The target here is a Ref family recombination enhancement nuclease from Xanthomonadaceae, and the sequence below may be just one domain of it.

Target sequence: MKRGRSTGNQTVEEAAWIRDVKKIGCLCCMAKGYRWDEDGPLAEAHHLLSGGIRRGHLFTVGLCAWHHRGVKAVDGWSIPMHRRKLGPSLMDGSVTFRAAFGDDESLLGWQRELVKAHRRAAA

The binder is a 65-residue minibinder whose second and third helices do most of the touching.

Starting binder: RRERRRRNFREALRELKEKGADVSEFEGLTSDEDINRALGKLMFIAMQVKNGPALVAFIAHIARQ

The site is mostly helical surface. On the target, Trp110 and Leu114 offer nonpolar contact, with Ala31 and Phe101 close by. Glu113 adds negative charge, His118 can hydrogen bond, and a loop carries Gly33 and Arg35. In the starting model, the binder's Met43, Phe44 and Met47 cover the area around Trp110, while Lys41 makes a backbone-to-backbone hydrogen bond with the target's Met30. On the third helix, Pro53 and Val56 rest against Glu113, and Arg64 reaches His118 and Ala121.

Nothing below has been checked at the bench: the structures and the effects on binding are all computed predictions.

Each trial makes one substitution in the parent sequence, meaning the best design so far. If the prediction improves, the substitution is kept and the parent sequence changes.

### Trial 1: A60G

Ala60 sits on the binder's third helix and only grazes the target's Leu114 and Ala117. The substitution swaps its methyl group for a bare hydrogen.

Entry for the A60G variant of this binder. Predicted verdict: impaired binder. The parent sequence stays as it is.

The model no longer settles on a trustworthy placement for the complex, so there are no new contacts to read. A likely reason is that glycine makes a helix more flexible, and this helix lies against the target.

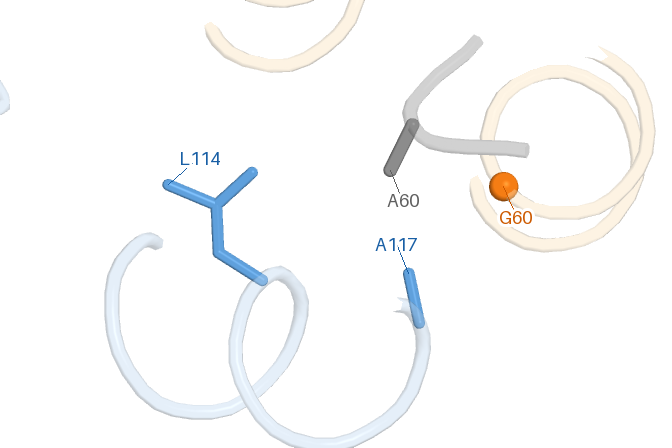
Close-up of A60G, with the old side chain in gray, the new one in orange and the target's Leu114 and Ala117 in blue. In every panel, a dashed line is a polar contact in that particular model; the discussion ignores those that don't recur across predictions.

### Trial 2: R64F

Arg64 is near the end of the third helix. It hydrogen bonds to the target's His118 and rests against Ala121. The substitution trades a long, charged side chain for an aromatic ring.

Change: R64F. Predicted effect on the binder's hold on the target: much tighter. R64F joins the parent sequence.

Phe64 now lies against the target's Ile24, Leu114, Ala117 and His118. Elsewhere, the binder's Met47 picks up Ser106, while Pro53 lets go of Glu113. The probable reason is that this patch is largely nonpolar, so a greasy ring suits it better than a charged chain, even at the cost of a hydrogen bond.

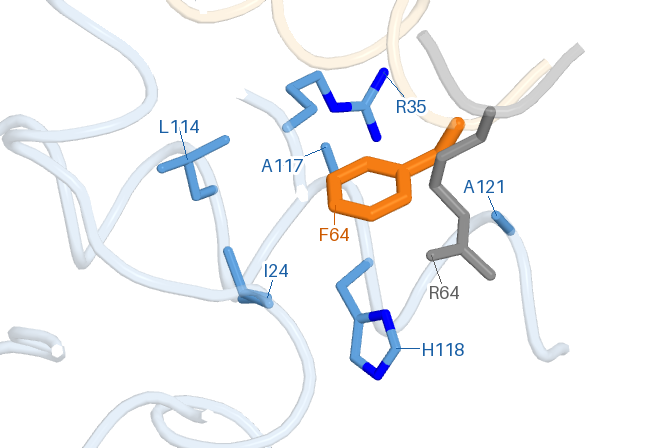
Close-up of R64F with the target's Ile24, Arg35, Leu114, Ala117, His118 and Ala121.

### Trial 3: V56L

Val56, also on the third helix, touches the target's Glu113. The substitution keeps the side chain nonpolar but makes it slightly larger.

Against the parent sequence, V56L likely wins on binding, by a plain margin. It is carried forward, so the parent sequence now holds both R64F and V56L.

Leu56 keeps Glu113 and adds the target's Trp110. The extra size probably helps by giving that large aromatic residue another nonpolar neighbor.

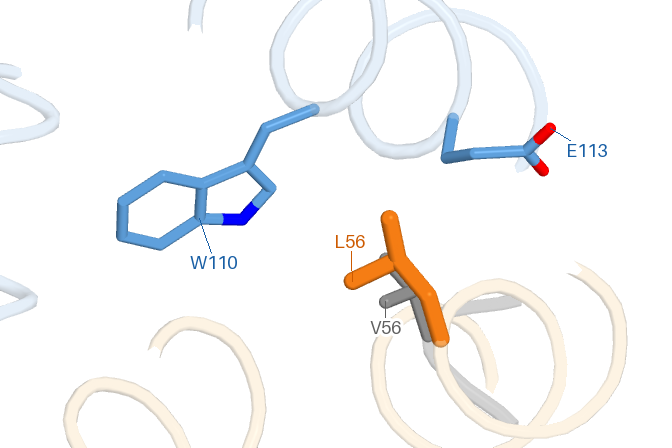
Close-up of V56L with the target's Trp110 and Glu113.

### Trial 4: A63G

Ala63 sits beside Phe64 on the third helix, and its backbone hydrogen bonds to the target's Arg35. The substitution removes the small side chain.

Upon A63G, the complex with the target is predicted to form less readily. The parent sequence is unchanged.

The hydrogen bond to Arg35 disappears, and Gly63 has only a faint contact with the target's Trp36. Phe64 gives up Ile24 and gains Ala121. The binder's Arg5 also no longer sits close to the like-charged Arg35, which might have been expected to help. Losing the hydrogen bond is the likeliest cost.

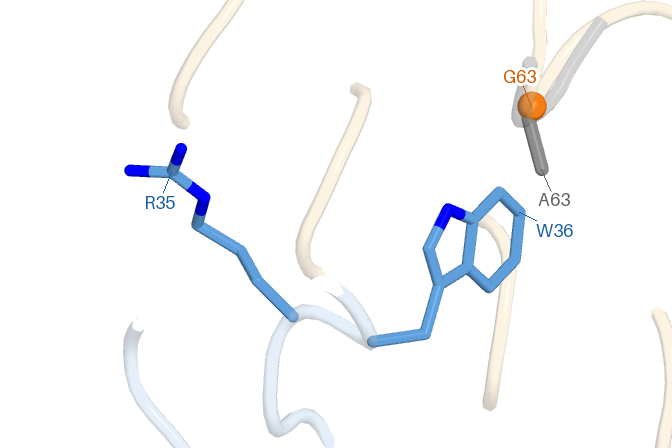
Close-up of A63G with the target's Arg35 and Trp36.

### Trial 5: K41Q

Lys41 is on the second helix. Its backbone hydrogen bonds with the backbone of the target's Met30, and the residue also lies against Lys32 and Gly33. The substitution removes a positive charge but leaves a polar side chain.

Entry for the K41Q variant of this binder. Predicted verdict: equivalent binder. The parent sequence stays put.

Gln41 keeps every one of those contacts. The charge on Lys41 probably matters little, which is reasonable beside a target lysine that it cannot pair with.

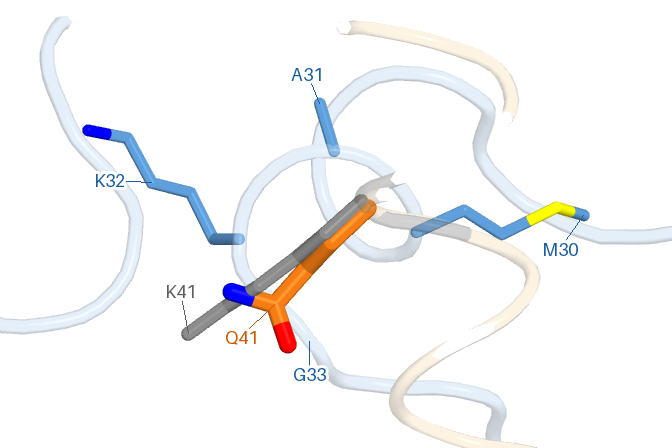
Close-up of K41Q with the target's Met30, Ala31, Lys32 and Gly33.

### Trial 6: F44D

Phe44, on the second helix, nestles among the target's Ala31, Phe101 and Trp110. The substitution puts a short, negatively charged side chain there.

Change: F44D. Predicted effect on the binder's hold on the target: much looser. The parent sequence is retained.

No reliable placement of the complex comes out of the model, so the new contacts can't be described. The likely problem is a charge sitting where the surroundings are nonpolar and aromatic.

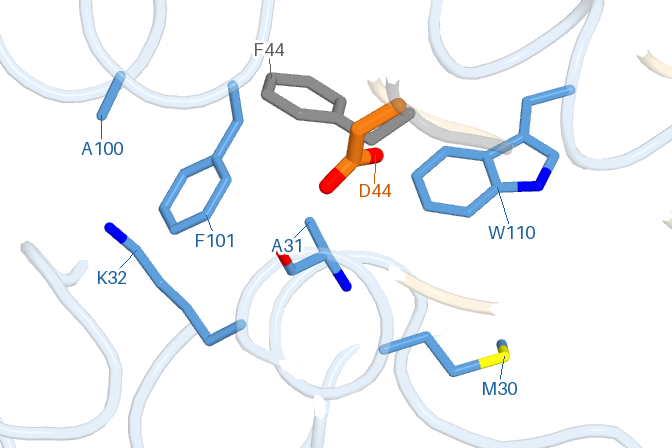
Close-up of F44D laid onto the earlier design's pose, with the target's Met30, Ala31, Lys32, Ala100, Phe101 and Trp110.

### Trial 7: M43F

Met43 is on the second helix, against the target's Trp110 and Leu114. The substitution replaces a slim, flexible side chain with a rigid ring.

Against the parent sequence, M43F likely loses on binding, and by a wide margin. Met43 stays.

Phe43 still meets Trp110 but no longer Leu114. The binder's Ala60 moves into contact with Leu114, and Leu56 loses Glu113. Aromatic character alone is evidently not enough here; the ring's bulk and stiffness probably fit less well than methionine.

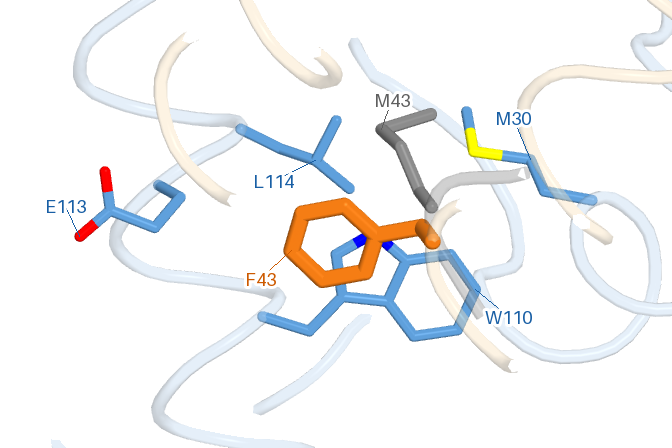
Close-up of M43F with the target's Met30, Trp110, Glu113 and Leu114.

### Trial 8: F44K

This returns to Phe44 and its neighbors on the target, Ala31, Phe101 and Trp110. The substitution brings in a long, positively charged side chain.

Upon F44K, the complex with the target is predicted to form far less readily. The parent sequence keeps Phe44.

Again the modelled complex has no dependable placement. With aspartate and lysine both faring badly, the sign of the charge seems secondary; the likely trouble is replacing a nonpolar ring with any charged group.

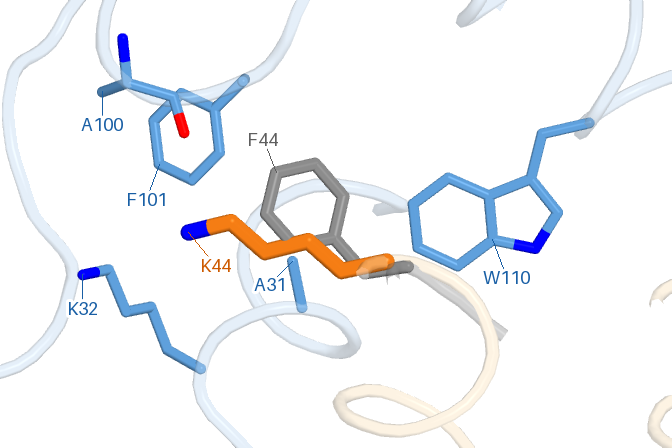
Close-up of F44K laid onto the earlier design's pose, with the target's Ala31, Lys32, Ala100, Phe101 and Trp110.

### Trial 9: K41V

Lys41 has its backbone bond with the target's Met30 and its contacts with Lys32 and Gly33. The substitution makes the side chain short and nonpolar.

Entry for the K41V variant of this binder. Predicted verdict: equivalent binder. The parent sequence does not change.

Val41 keeps the backbone hydrogen bond but loses Lys32 and Gly33. Those side-chain contacts therefore seem to contribute little, while the bond that survives does not depend on the side chain's chemistry.

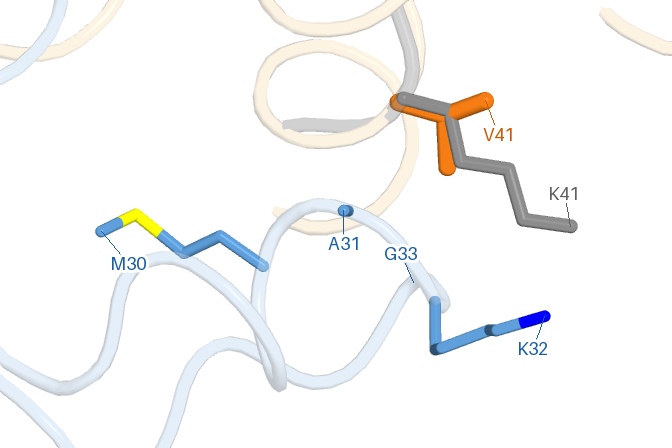
Close-up of K41V with the target's Met30, Ala31, Lys32 and Gly33.

### Trial 10: M43L

Met43 touches the target's Trp110 and Leu114. The substitution is a mild one on paper, from one nonpolar side chain to another of similar size.

Change: M43L. Predicted effect on the binder's hold on the target: much looser. Met43 remains in the parent sequence.

Leu43 reaches both Trp110 and Leu114, just as methionine does. The contacts therefore don't explain the size of the drop. Leucine's branched, less flexible shape may fit less well, but that is only a guess.

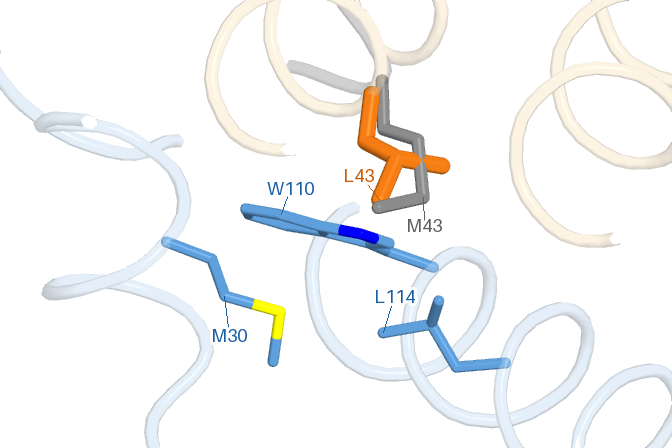
Close-up of M43L with the target's Met30, Trp110 and Leu114.

### Trial 11: A57R

Ala57 is on the third helix and has only a glancing contact with the target's Glu113. The substitution adds a long, positively charged side chain next to that negative charge.

Against the parent sequence, A57R likely ties on binding. It is not carried forward.

Arg57 does form a salt bridge with Glu113 and lies against it. The gain from pairing opposite charges is probably offset by the cost of pulling both away from water.

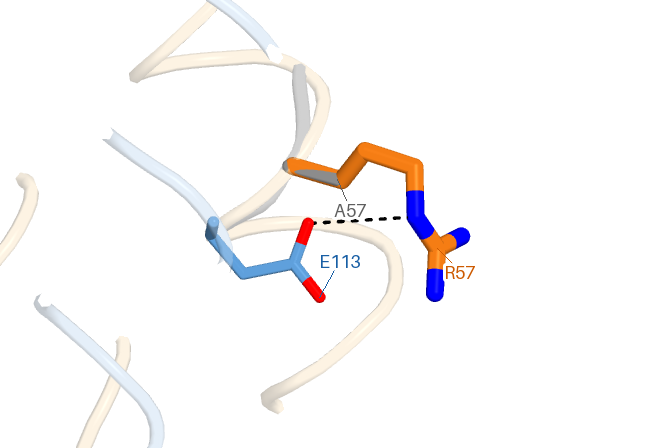
Close-up of A57R with the target's Glu113.

### Trial 12: K41H

At Lys41, the contacts at stake are again the backbone bond with the target's Met30 and the touches on Lys32 and Gly33. The substitution brings in a compact aromatic ring that is also polar.

Upon K41H, the complex with the target is predicted to form less readily. The parent sequence keeps Lys41.

His41 holds on to the Met30 bond and loses Lys32 and Gly33. Valine shows the same pattern without a penalty, so the contacts don't explain this result.

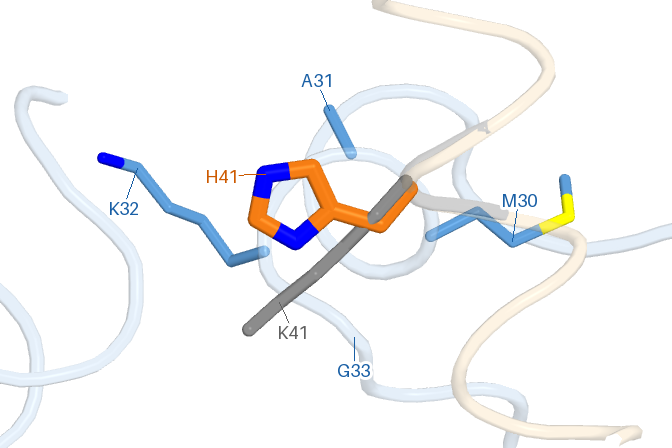
Close-up of K41H with the target's Met30, Ala31, Lys32 and Gly33.

### Trial 13: K41R

Lys41 starts from the same contacts with the target's Met30, Lys32 and Gly33. The substitution preserves the positive charge on a somewhat larger side chain.

Entry for the K41R variant of this binder. Predicted verdict: equivalent binder. The parent sequence stands.

Arg41 reproduces all of the lysine's contacts. That makes sense, since the two side chains are alike in charge and length.

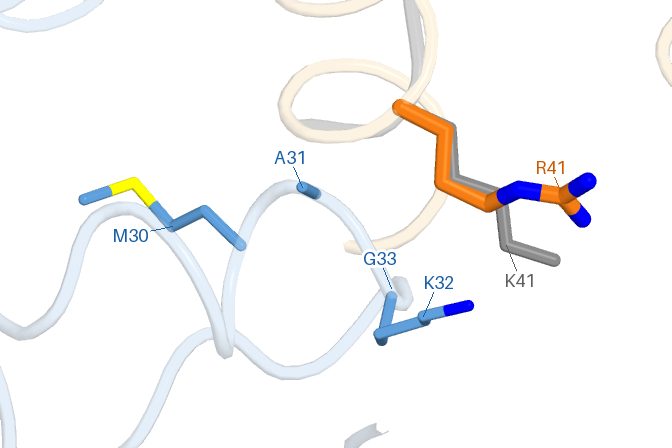
Close-up of K41R with the target's Met30, Ala31, Lys32 and Gly33.

### Trial 14: K41Y

Lys41 bonds through its backbone to the target's Met30 and touches Lys32 and Gly33. The substitution installs a large aromatic ring with a hydroxyl group.

Change: K41Y. Predicted effect on the binder's hold on the target: looser. Lys41 stays.

Tyr41 keeps the backbone bond but not Lys32 or Gly33, the same contacts valine leaves behind. The contact list can't separate the two. What tyrosine shares with histidine is a ring, which may simply suit this spot poorly.

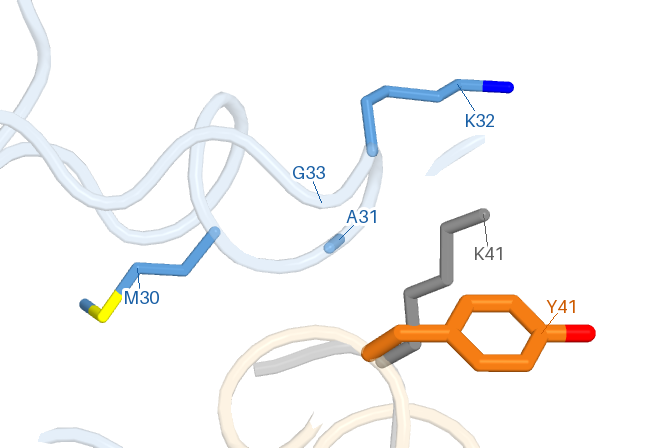
Close-up of K41Y with the target's Met30, Ala31, Lys32 and Gly33.

### Trial 15: M43I

Met43 lies against the target's Trp110 and Leu114. The substitution stays nonpolar but places a branch close to the backbone.

Against the parent sequence, M43I likely loses on binding, again by a wide margin. The parent sequence is unaltered.

Ile43 touches Trp110 but not Leu114. The lost contact may contribute, but leucine keeps it and still does badly, so it can't be the whole story. Methionine's unbranched, flexible chain is the more consistent explanation.

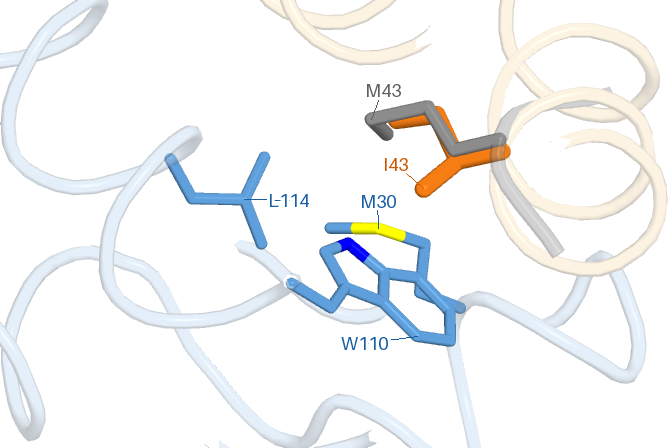
Close-up of M43I with the target's Met30, Trp110 and Leu114.

### Trial 16: A60Y

Ala60 makes slight contact with the target's Glu113, Leu114 and Ala117. The substitution replaces this small residue with a large aromatic one.

Upon A60Y, the complex with the target is predicted to form far less readily. Ala60 stays in the parent sequence.

Tyr60 itself looks busy: it lies against Leu114, Ala117, His118 and Ala121, and hydrogen bonds to His118. But the whole binder shifts. Lys41 loses its bond with Met30, and Met43 swaps Trp110 and Leu114 for Met30. Met47 gains Glu113, and Leu56 gains Leu114. The ring is probably too large for the space, and its own contacts don't make up for the disruption.

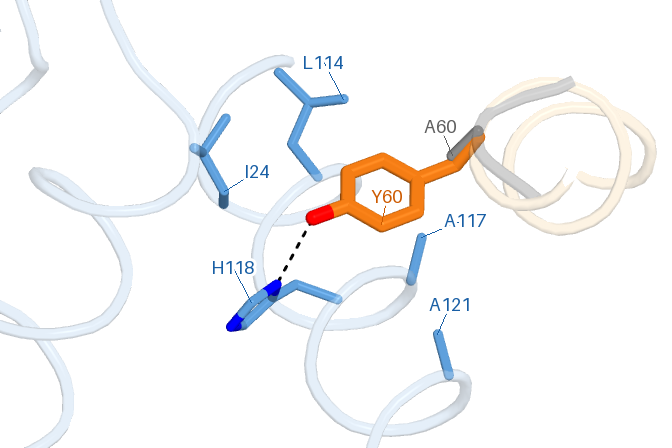
Close-up of A60Y, the old binder laid onto the new pose, with the target's Ile24, Leu114, Ala117, His118 and Ala121.

### Trial 17: A63K

Ala63 contributes its backbone hydrogen bond to the target's Arg35. The substitution adds a long, positively charged side chain.

Entry for the A63K variant of this binder. Predicted verdict: impaired binder. The parent sequence keeps Ala63.

Lys63 lies against the target's Met30 and Leu114, but the bond to Arg35 is gone. The binder's Arg5 is also no longer near Arg35. As with glycine here, the missing hydrogen bond is the likeliest cost.

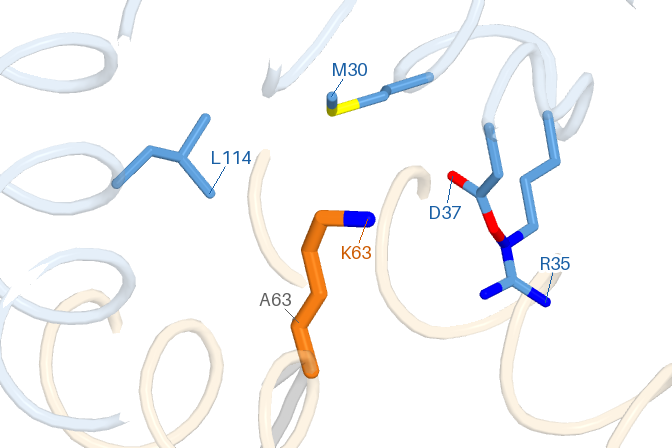
Close-up of A63K with the target's Met30, Arg35, Asp37 and Leu114.

### Trial 18: M47F

Met47, on the second helix, touches the target's Ser106 and Trp110. The substitution exchanges its flexible chain for a bulkier ring.

Change: M47F. Predicted effect on the binder's hold on the target: much looser. Met47 is kept.

Phe47 retains Ser106 and Trp110 and even adds Gly109, so the contacts don't explain the loss. The rigid ring may crowd a tight space.

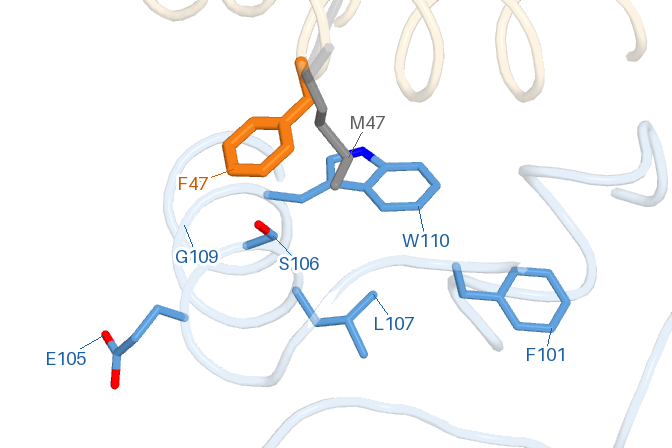
Close-up of M47F with the target's Phe101, Glu105, Ser106, Leu107, Gly109 and Trp110.

### Where it ends up

The best design overall is the starting binder plus R64F and V56L, and it is predicted to bind far better than the start.

Final design: RRERRRRNFREALRELKEKGADVSEFEGLTSDEDINRALGKLMFIAMQVKNGPALLAFIAHIAFQ

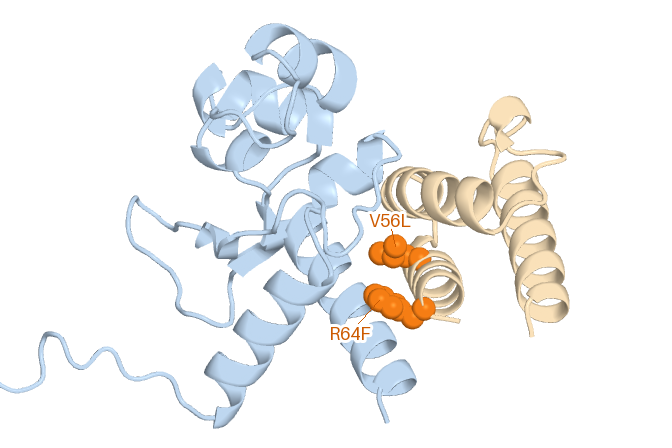
The whole final complex, with the target in pale blue, the binder in pale orange and the side chains that differ from the start as orange spheres.

### What this target wants from a binder

The predictions favor a nonpolar surface built from the second and third helices around the target's Trp110 and Leu114.

On the second helix, position 44 favors phenylalanine beside Ala31, Phe101 and Trp110; both charged replacements fare very badly. Position 43 favors methionine over phenylalanine, leucine and isoleucine, so being nonpolar isn't sufficient. Position 47 also favors methionine over phenylalanine, the only alternative tried. Position 41 is more forgiving: lysine, glutamine, arginine and valine come out about even, while histidine and tyrosine do worse. Its backbone bond with Met30 survives all of those changes, so that bond alone doesn't guarantee a good result.

On the third helix, position 64 favors an aromatic, nonpolar side chain against Ile24, Leu114, Ala117 and His118. Position 56 favors leucine over valine, probably for its reach to Trp110. Positions 60 and 63 favor alanine: glycine hurts at both, as do tyrosine at 60 and lysine at 63. At 63, both replacements lose the backbone bond to Arg35. Position 57 tolerates arginine, but its salt bridge with Glu113 brings no predicted gain.

So the predictions favor filling the nonpolar patch with side chains of the right shape, keeping charge away from Phe101 and Trp110, and leaving small residues where the helices sit close. They also warn against judging a substitution by its new contacts alone: A60Y, M47F and A57R all gain some, and none is predicted to improve the binder.